The target was a dehydrogenase from Corynebacterium kutscheri.

Target sequence: MSLTAAQVIENRRATRKYKDQDISDDVLQRVLDLTCAAPSAFNAQRADVVAVRDQNIKDAIFAASGQQQHKNAPVVLVFLARTDVPDDLETILPAERATWVGQFFATLDAASLRETAIKDAMILGSFSLIAAASEGLATSPTTGYDAEAVRNAIGAPENRAVAFVVALGYPDENPAHPGRQADRQIINHY

Starting binder sequence: NDLKEELEELLEELEEAMGPDEFKEIKDKMFEPPPDIDDLSEDDKEFMAFMLRQMIRNVKRRNRNQ

In silico complex, binder last:
């Protein structure tokens, strides 16, 4: 019997030690497909995921982050946000909507363009944590790294920002639940 | 209809906010090849109105920062 969404969410842990076991192409593809079911503003799909298996690239990501799991995990996911006005909306949206959404993006300043793209990429990255857990995989999400070095390691162009990095593998540890503060839930007024 | 009138008012407000030269460029793209507003489905009219309101908000914010 498969896990419910609640079970997957409650059971997920930041896990940094993985078995010496590869992730099959079929399992990785299912994780990527579920990840890319994430919503985006206007369905403009400004976020990308790069799945890294190559050890030289993982070593470069480790050099940028100082996080051992980035070189030791069988797969590292890098989530990118497109920071300029998209040029592919007409392949995604009906022609009129592509025009209107493109004109809207053109009215945003650079900081707002970047911020909205990073929001979309973080939703995509968060979906990957749940998608991986649904397949029995563990993850280690990371936002602390030299972002320019990570971008260069995967060969992404300058109009992409690295929003999120996720190490992915079969767990070789069982971390305790770290606890959550009850006062992060506020109703009506702050 | 009320939604067509809203779209026409929003287009006027956008022009006032951004100026005629920038508005002309946007208007030309929005209507090339143009559906007449009358040819849009109600769902597309609602989406267009939403997008125009967001553009106006952003342009007005941009103007305050100059």
């Amino acid at each position: 019997m498969s896990l419910t969404a609640a079970q997957v969410i409650e059971n997920r842990r930041a896990t940094r030690k993985y078995k010496d076991q590869d992730i099959s192409d079929d399992v990785l593809q299912r994780v990527l497909d579920l990840t890319c079911a994430a919503p985006s503003a206007f369905n403009a799909q400004r976020a990308d995921v790069v799945a890294v298996r190559d050890q030289n690239i993982k070593d470069a990501i480790f050099a940028a982050s100082g996080q051992q799991q980035h070189k030791n995990a069988p797969v590292v996911l890098v989530f990118l946000a497109r920071t300029d006005v998209p040029d592919d909306l007409e392949t995604i949206l009906p022609a009129e909507r592509a025009t209107w959404v493109g004109q809207f993006f053109a009215t945003l300043d650079a900081a707002s363009l970047r911020e909205t793209a990073i929001k979309d990429a973080m939703i995509l990255g968060s979906f990957s944590l749940i998608a991986a857990a649904s397949e029995g995989l563990a993850t280690s999400p990371t936002t602390g790294y030299d972002a320019e070095a990570v971008r260069n390691a995967i060969g992404a162009p300058e109009n992409r920002a690295v929003a999120f990095v996720v190490a992915l593998g079969y767990p070789d540890e069982n971390p305790a639940h770290p606890g959550r503060q009850a006062d992060r839930q506020i109703i009506n007024h702050y | 209809n009320d939604l067509k009138e809203e779209l026409e008012e929003l287009l006027e407000e956008l022009e006032e906010a951004m100026g005629p030269d920038e508005f002309k460029e946007i208007k030309d793209k929005m209507f090339e090849p143009p559906p007449d507003i009358d040819d849009l489905s109600e769902d597309d009219k609602e989406f267009m109105a939403f997008m125009l309101r967001q553009m106006i908000r952003n342009v007005k914010r941009r103007n305050r920062n100059q």

All structures and outcomes below were computed, and none was confirmed by experiment.

## Design 1: L40Y/F47N

The binder carrying L40Y/F47N underperformed the starting sequence in silico by a wide margin. Originally, L40 in a binder loop had rested on target W100, while F47 in helix 3 had lain against target F42, R97, W100 and V101. The variant could not be placed reliably on the target. Replacing a phenyl ring with a small polar amide in such hydrophobic surroundings was a plausible cause, although the substitutions were not tested separately. The starting sequence remained the template.

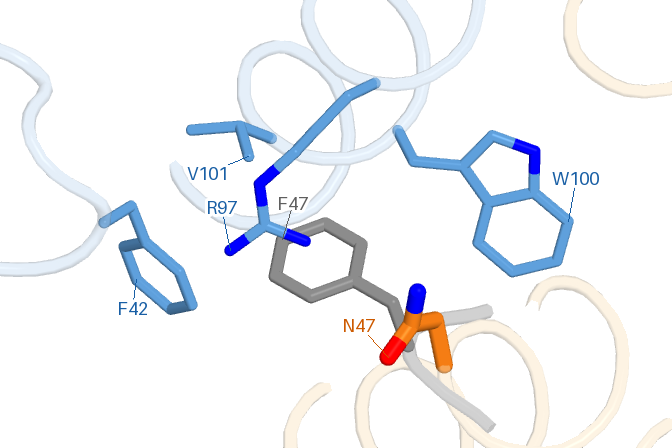
F47N is shown with target F42, R97, W100 and V101, with the old side chain in gray, the new one in orange and target residues in blue. Each close-up shows one of several predicted models, with close polar atoms joined by dashes; only those that persist from model to model count as bonds in the text.

## Design 2: I26V/M48L

The predicted effect of I26V/M48L was positive. V26 in binder helix 2 touched target Q103, as isoleucine had, and L48 in helix 3 took over the methionine's contact with target W100. Binder M30 additionally reached target T99 and Q103. The smaller valine may have let helix 2 settle closer, and leucine may have offered the indole a less flexible hydrophobic partner. Neither could be credited alone, and both entered the template.

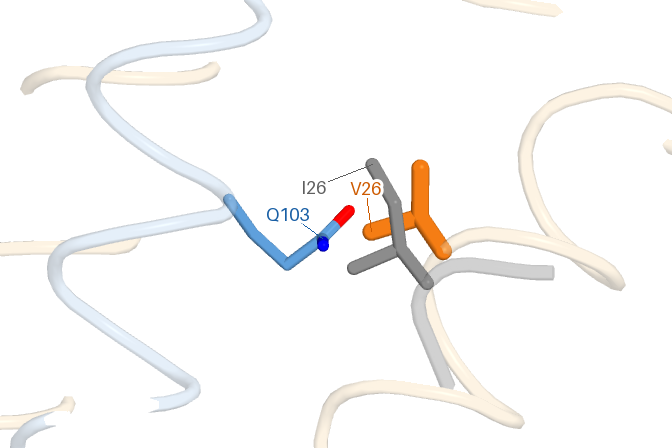
I26V is shown beside target Q103.

## Design 3: F50W/M51S

F50W/M51S had a strongly negative predicted effect. In binder helix 3, W50 preserved the phenylalanine's contact with target F42. M51, however, had reached target F42, W100, V101 and F104, whereas serine only grazed W100. A short hydroxyl-bearing side chain probably left this hydrophobic patch unfilled, and the larger ring next door did not make up for it. The template was retained.

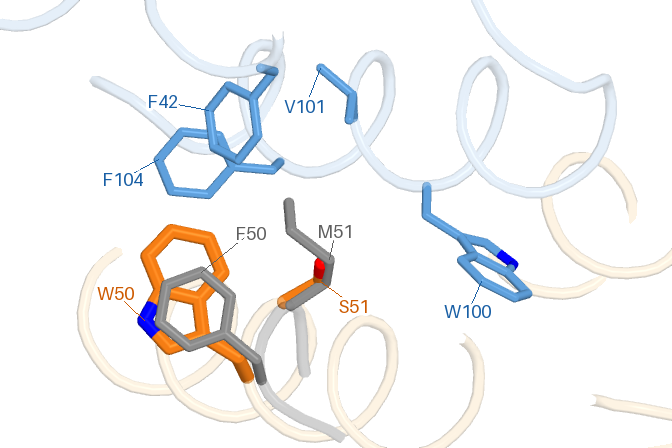
M51S and F50W are shown with target F42, W100, V101 and F104.

## Design 4: F50K/M51Y

With F50K/M51Y, the binder fell far below the template in silico. No dependable binding arrangement was predicted, so the former contacts of F50 with target F42, and of M51 with the surrounding hydrophobic patch, had no counterparts to examine. Lysine introduced a charge where aromatic rings had met, and tyrosine put a rigid, polar-tipped ring in place of a pliable chain. Either could have been disruptive, and neither was kept.

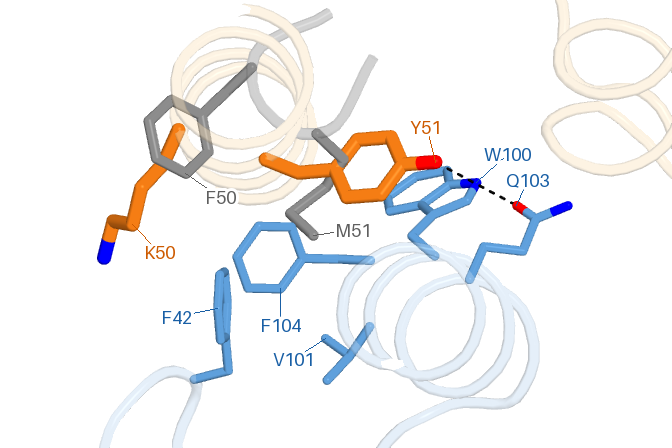
M51Y and F50K are shown with target F42, W100, V101, Q103 and F104.

## Design 5: D43Q/M51F

D43Q/M51F underperformed heavily in silico. D43 in binder helix 3 had made a backbone hydrogen bond to target R97, which Q43 scarcely contacted. F51 reached the same target residues as methionine, but binder F47, one helical turn away, lost target F42 and V101. This suggested that the ring crowded its neighbour, although the change at 43 could also have shifted the helix. Both substitutions were discarded.

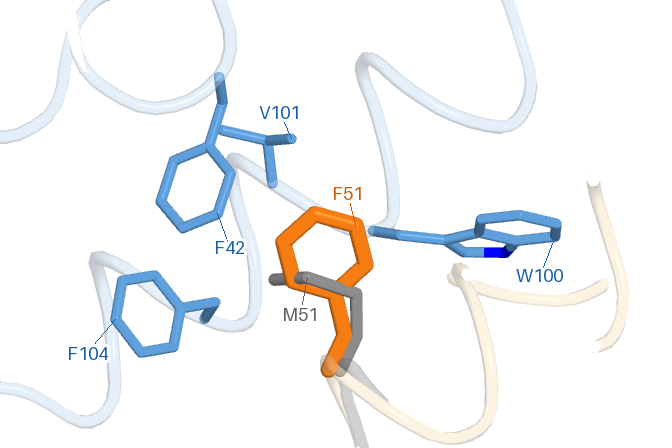
M51F is shown with target F42, W100, V101 and F104.

## Design 6: F31L/D44E/L48A

The predicted effect of F31L/D44E/L48A was large and negative. Binder D44 had formed a salt bridge with target R97 and touched W100. The longer E44 instead lay against target E96, exchanging an attractive charge pair for a presumably repulsive one. A48 still met W100, with less surface to offer, and L31 brushed target E96 and T99, where F31 had made no lasting contact.

Binder L52 and M55 moved onto W100, while V26, M30 and P35 lost target Q103, T99 and E96, respectively. The interface appeared to have shifted as a whole, and the template was unchanged.

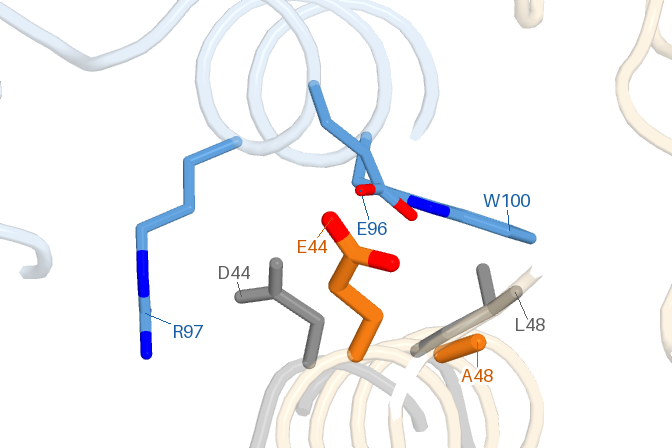
D44E and L48A are shown with target E96, R97 and W100.

## Design 7: P35I/F50H

P35I/F50H underperformed the template in silico. Both positions kept their partners: I35 in the binder loop met target E96, and H50 met target F42. Binder M30 lost target T99. Histidine may have been a poorer, more polar match for F42, and removing proline may have loosened the loop, but the contacts did not settle the cause. The design was set aside.

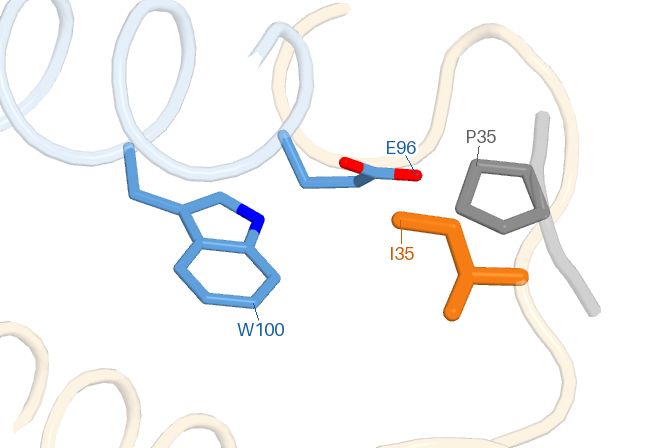
P35I is shown with target E96 and W100.

## Design 8: V26I/F47I/L48I

For V26I/F47I/L48I, the predicted effect was sharply negative. Binder I47 retained target F42 and R97 but missed W100 and V101, which phenylalanine had reached. I48 stayed on W100. I26 left target Q103 and only skimmed T107. Binder M30 lost T99 and W100, P35 lost E96, and F31 moved onto W100. Hydrophobicity alone seemed insufficient at 47, where a branched side chain lacked the ring's reach, though the other substitutions may have contributed. None was carried forward.

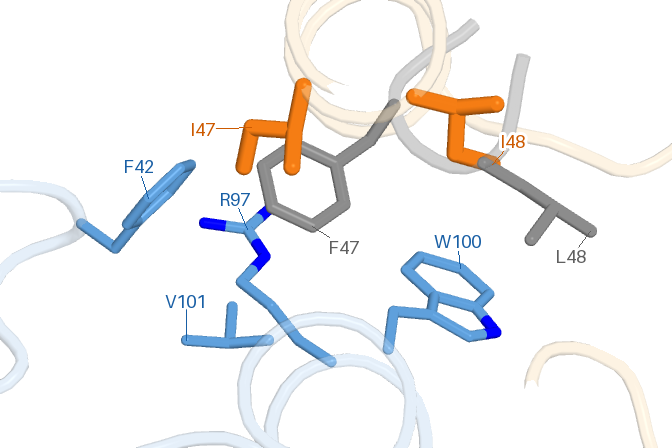
F47I and L48I are shown with target F42, R97, W100 and V101.

## Design 9: P34K/L40Y

P34K/L40Y outperformed the template in silico. In the binder loop, P34 had lacked a stable partner, whereas K34 lay against target E96, which P35 no longer touched. Lysine suited this acidic neighbour, although no salt bridge was seen. Y40 maintained the leucine's contact with target W100, possibly benefiting from a broader aromatic surface. The pair entered the template together. That Y40 was accommodated here also pointed to F47N as the likelier problem in design 1.

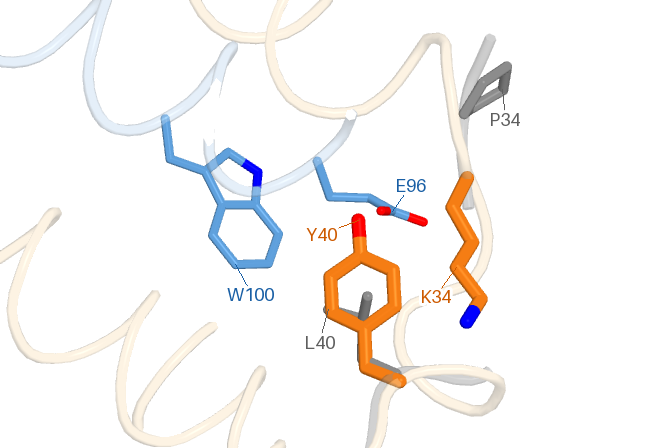
L40Y and P34K are shown with target E96 and W100.

## Design 10: D43N/M51Y/R61K

Substituting D43N/M51Y/R61K produced a large negative predicted effect. Binder N43 lost the backbone hydrogen bond to target R97 and remained only marginally in contact. Y51 met target F42, W100 and V101 but not F104. K61 grazed target S112, where arginine had had no regular partner. As in design 5, binder F47 lost F42 and V101. Both designs combined an aromatic residue at 51 with an amide at 43, so crowding and loss of the aspartate could not be distinguished. The template was retained.

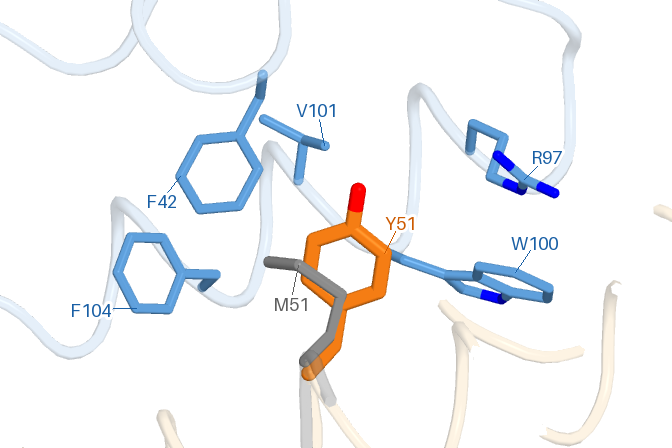
M51Y is shown with target F42, R97, W100, V101 and F104.

## Design 11: K34N/M55D

K34N/M55D had a negative predicted effect. Binder N34 still touched target E96, though without a complementary charge. M55 in helix 3 had spanned target Q103, F104 and T107, of which D55 kept only T107. Binder K29 also lost Q103, and V59 lost T107. A short carboxylate was probably ill suited to covering the F104 ring. Neither substitution was adopted.

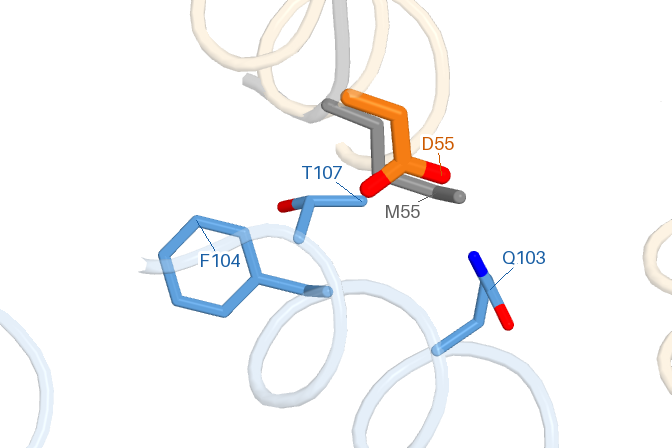
M55D is shown with target Q103, F104 and T107.

## Design 12: L48Y/N58H/R61N

In silico, L48Y/N58H/R61N underperformed substantially. Binder Y48 extended beyond target W100 to E96 and R97, forming a hydrogen bond with the R97 backbone. Binder Y40, D44 and F47 all lost W100, however, and F31 and L52 met it instead. H58 touched target L108, giving up the asparagine's hydrogen bond and packing with T107. Position 61 remained without a stable contact. The bulky tyrosine may have gained its contacts by displacing better ones, and the template stood.

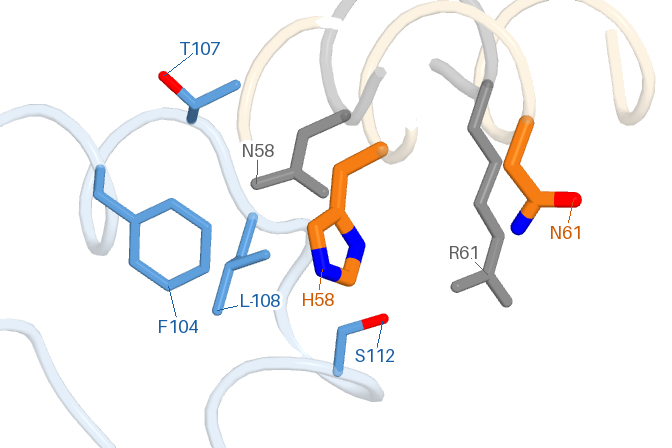
N58H and R61N are shown with target F104, T107, L108 and S112.

## Design 13: E25P/R57K/K60R

The binder with E25P/R57K/K60R outperformed the template in silico. Neither position 25 in helix 2 nor positions 57 and 60 in helix 3 contacted the target consistently, before or after. Binder V26 exchanged its packing against target Q103 for a backbone hydrogen bond, while K29 lost Q103 and K34 lost E96. Proline may have adjusted the local backbone, but the contacts did not clearly explain the gain. All three substitutions joined the template.

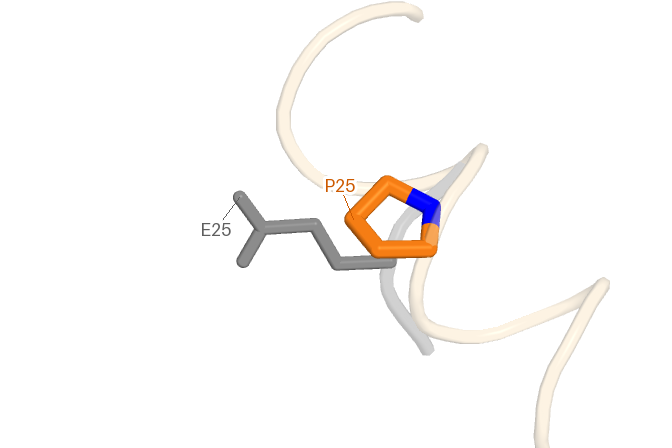
E25P is shown, with no target residue near enough to be drawn.

## Design 14: V26I/Y40V

The predicted effect of V26I/Y40V was essentially neutral. Binder I26 preserved the backbone hydrogen bond to target Q103, consistent with an interaction that did not require a particular side chain. Y40 had rested on target E96 and W100, whereas V40 barely reached W100, and binder D44 came near the like-charged E96. These apparent drawbacks were not reflected in the outcome, suggesting some tolerance at 40. The template was kept.

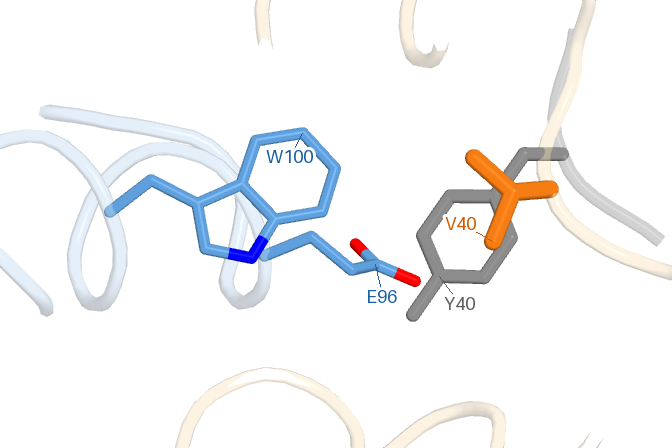
Y40V is shown with target E96 and W100.

## Design 15: P33I/L48N/N58I

P33I/L48N/N58I underperformed in silico. In the binder loop, I33 added target A95 to the proline's contact with E96. N48 remained on target W100 but presented a polar amide to the indole. I58 lay against target F104, T107 and L108, without the asparagine's hydrogen bond to T107.

Binder V26 reverted from hydrogen bonding to packing with Q103, K29 regained Q103, and M30 formed a backbone hydrogen bond to T99. Meanwhile, Y40 lost W100 and D43 lost its bond to R97. The added contacts apparently did not offset these losses, and the design was not adopted.

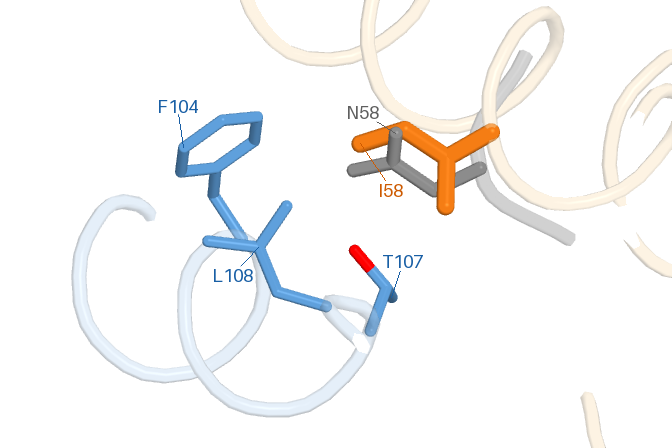
N58I is shown with target F104, T107 and L108.

## Final design and target preferences

Design 13 was the best overall, carrying E25P/I26V/P34K/L40Y/M48L/R57K/K60R. It greatly outperformed the starting binder in silico, and its interface was predicted with confidence.

Final binder sequence: NDLKEELEELLEELEEAMGPDEFKPVKDKMFEPKPDIDDYSEDDKEFLAFMLRQMIKNVRRRNRNQ

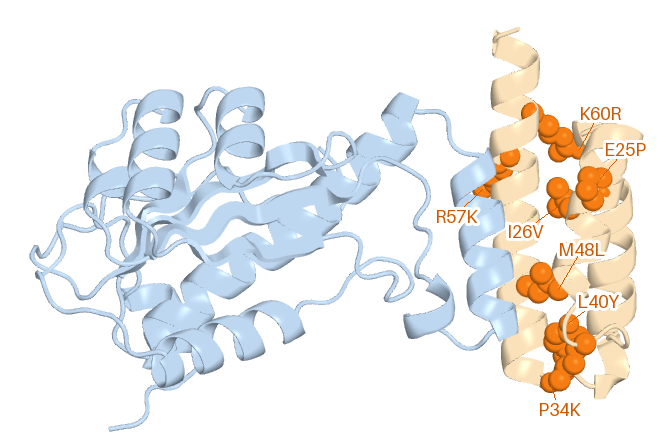
The final complex is shown with the target in pale blue, the binder in pale orange and side chains differing from the start as orange spheres.

The predictions favored a hydrophobic face on binder helix 3 covering target F42, W100, V101 and F104. Its centre was a phenyl ring at 47 and a flexible methionine at 51, flanked by L48 on W100, F50 on F42, and Q54 and M55 on F104. Polar contacts bounded this face: binder D43 and D44 engaged target R97, and N58 hydrogen bonded to target T107, with V59 alongside. From helix 2 and the loop, binder V26 and M30 engaged target Q103 and W100, while P33 and the more tolerant position 40 met E96.

Because substitutions were always combined, preferences at single positions remained inferences. The predictions disfavored smaller residues at 47, serine or aromatic rings at 51, a carboxylate at 55, and small, polar or bulky replacements at 48. They also disfavored replacing F50, bringing a longer acid at 44 against target E96, and giving up the polar contacts with R97 and T107. Every improvement left F47, M51 and those polar anchors in place.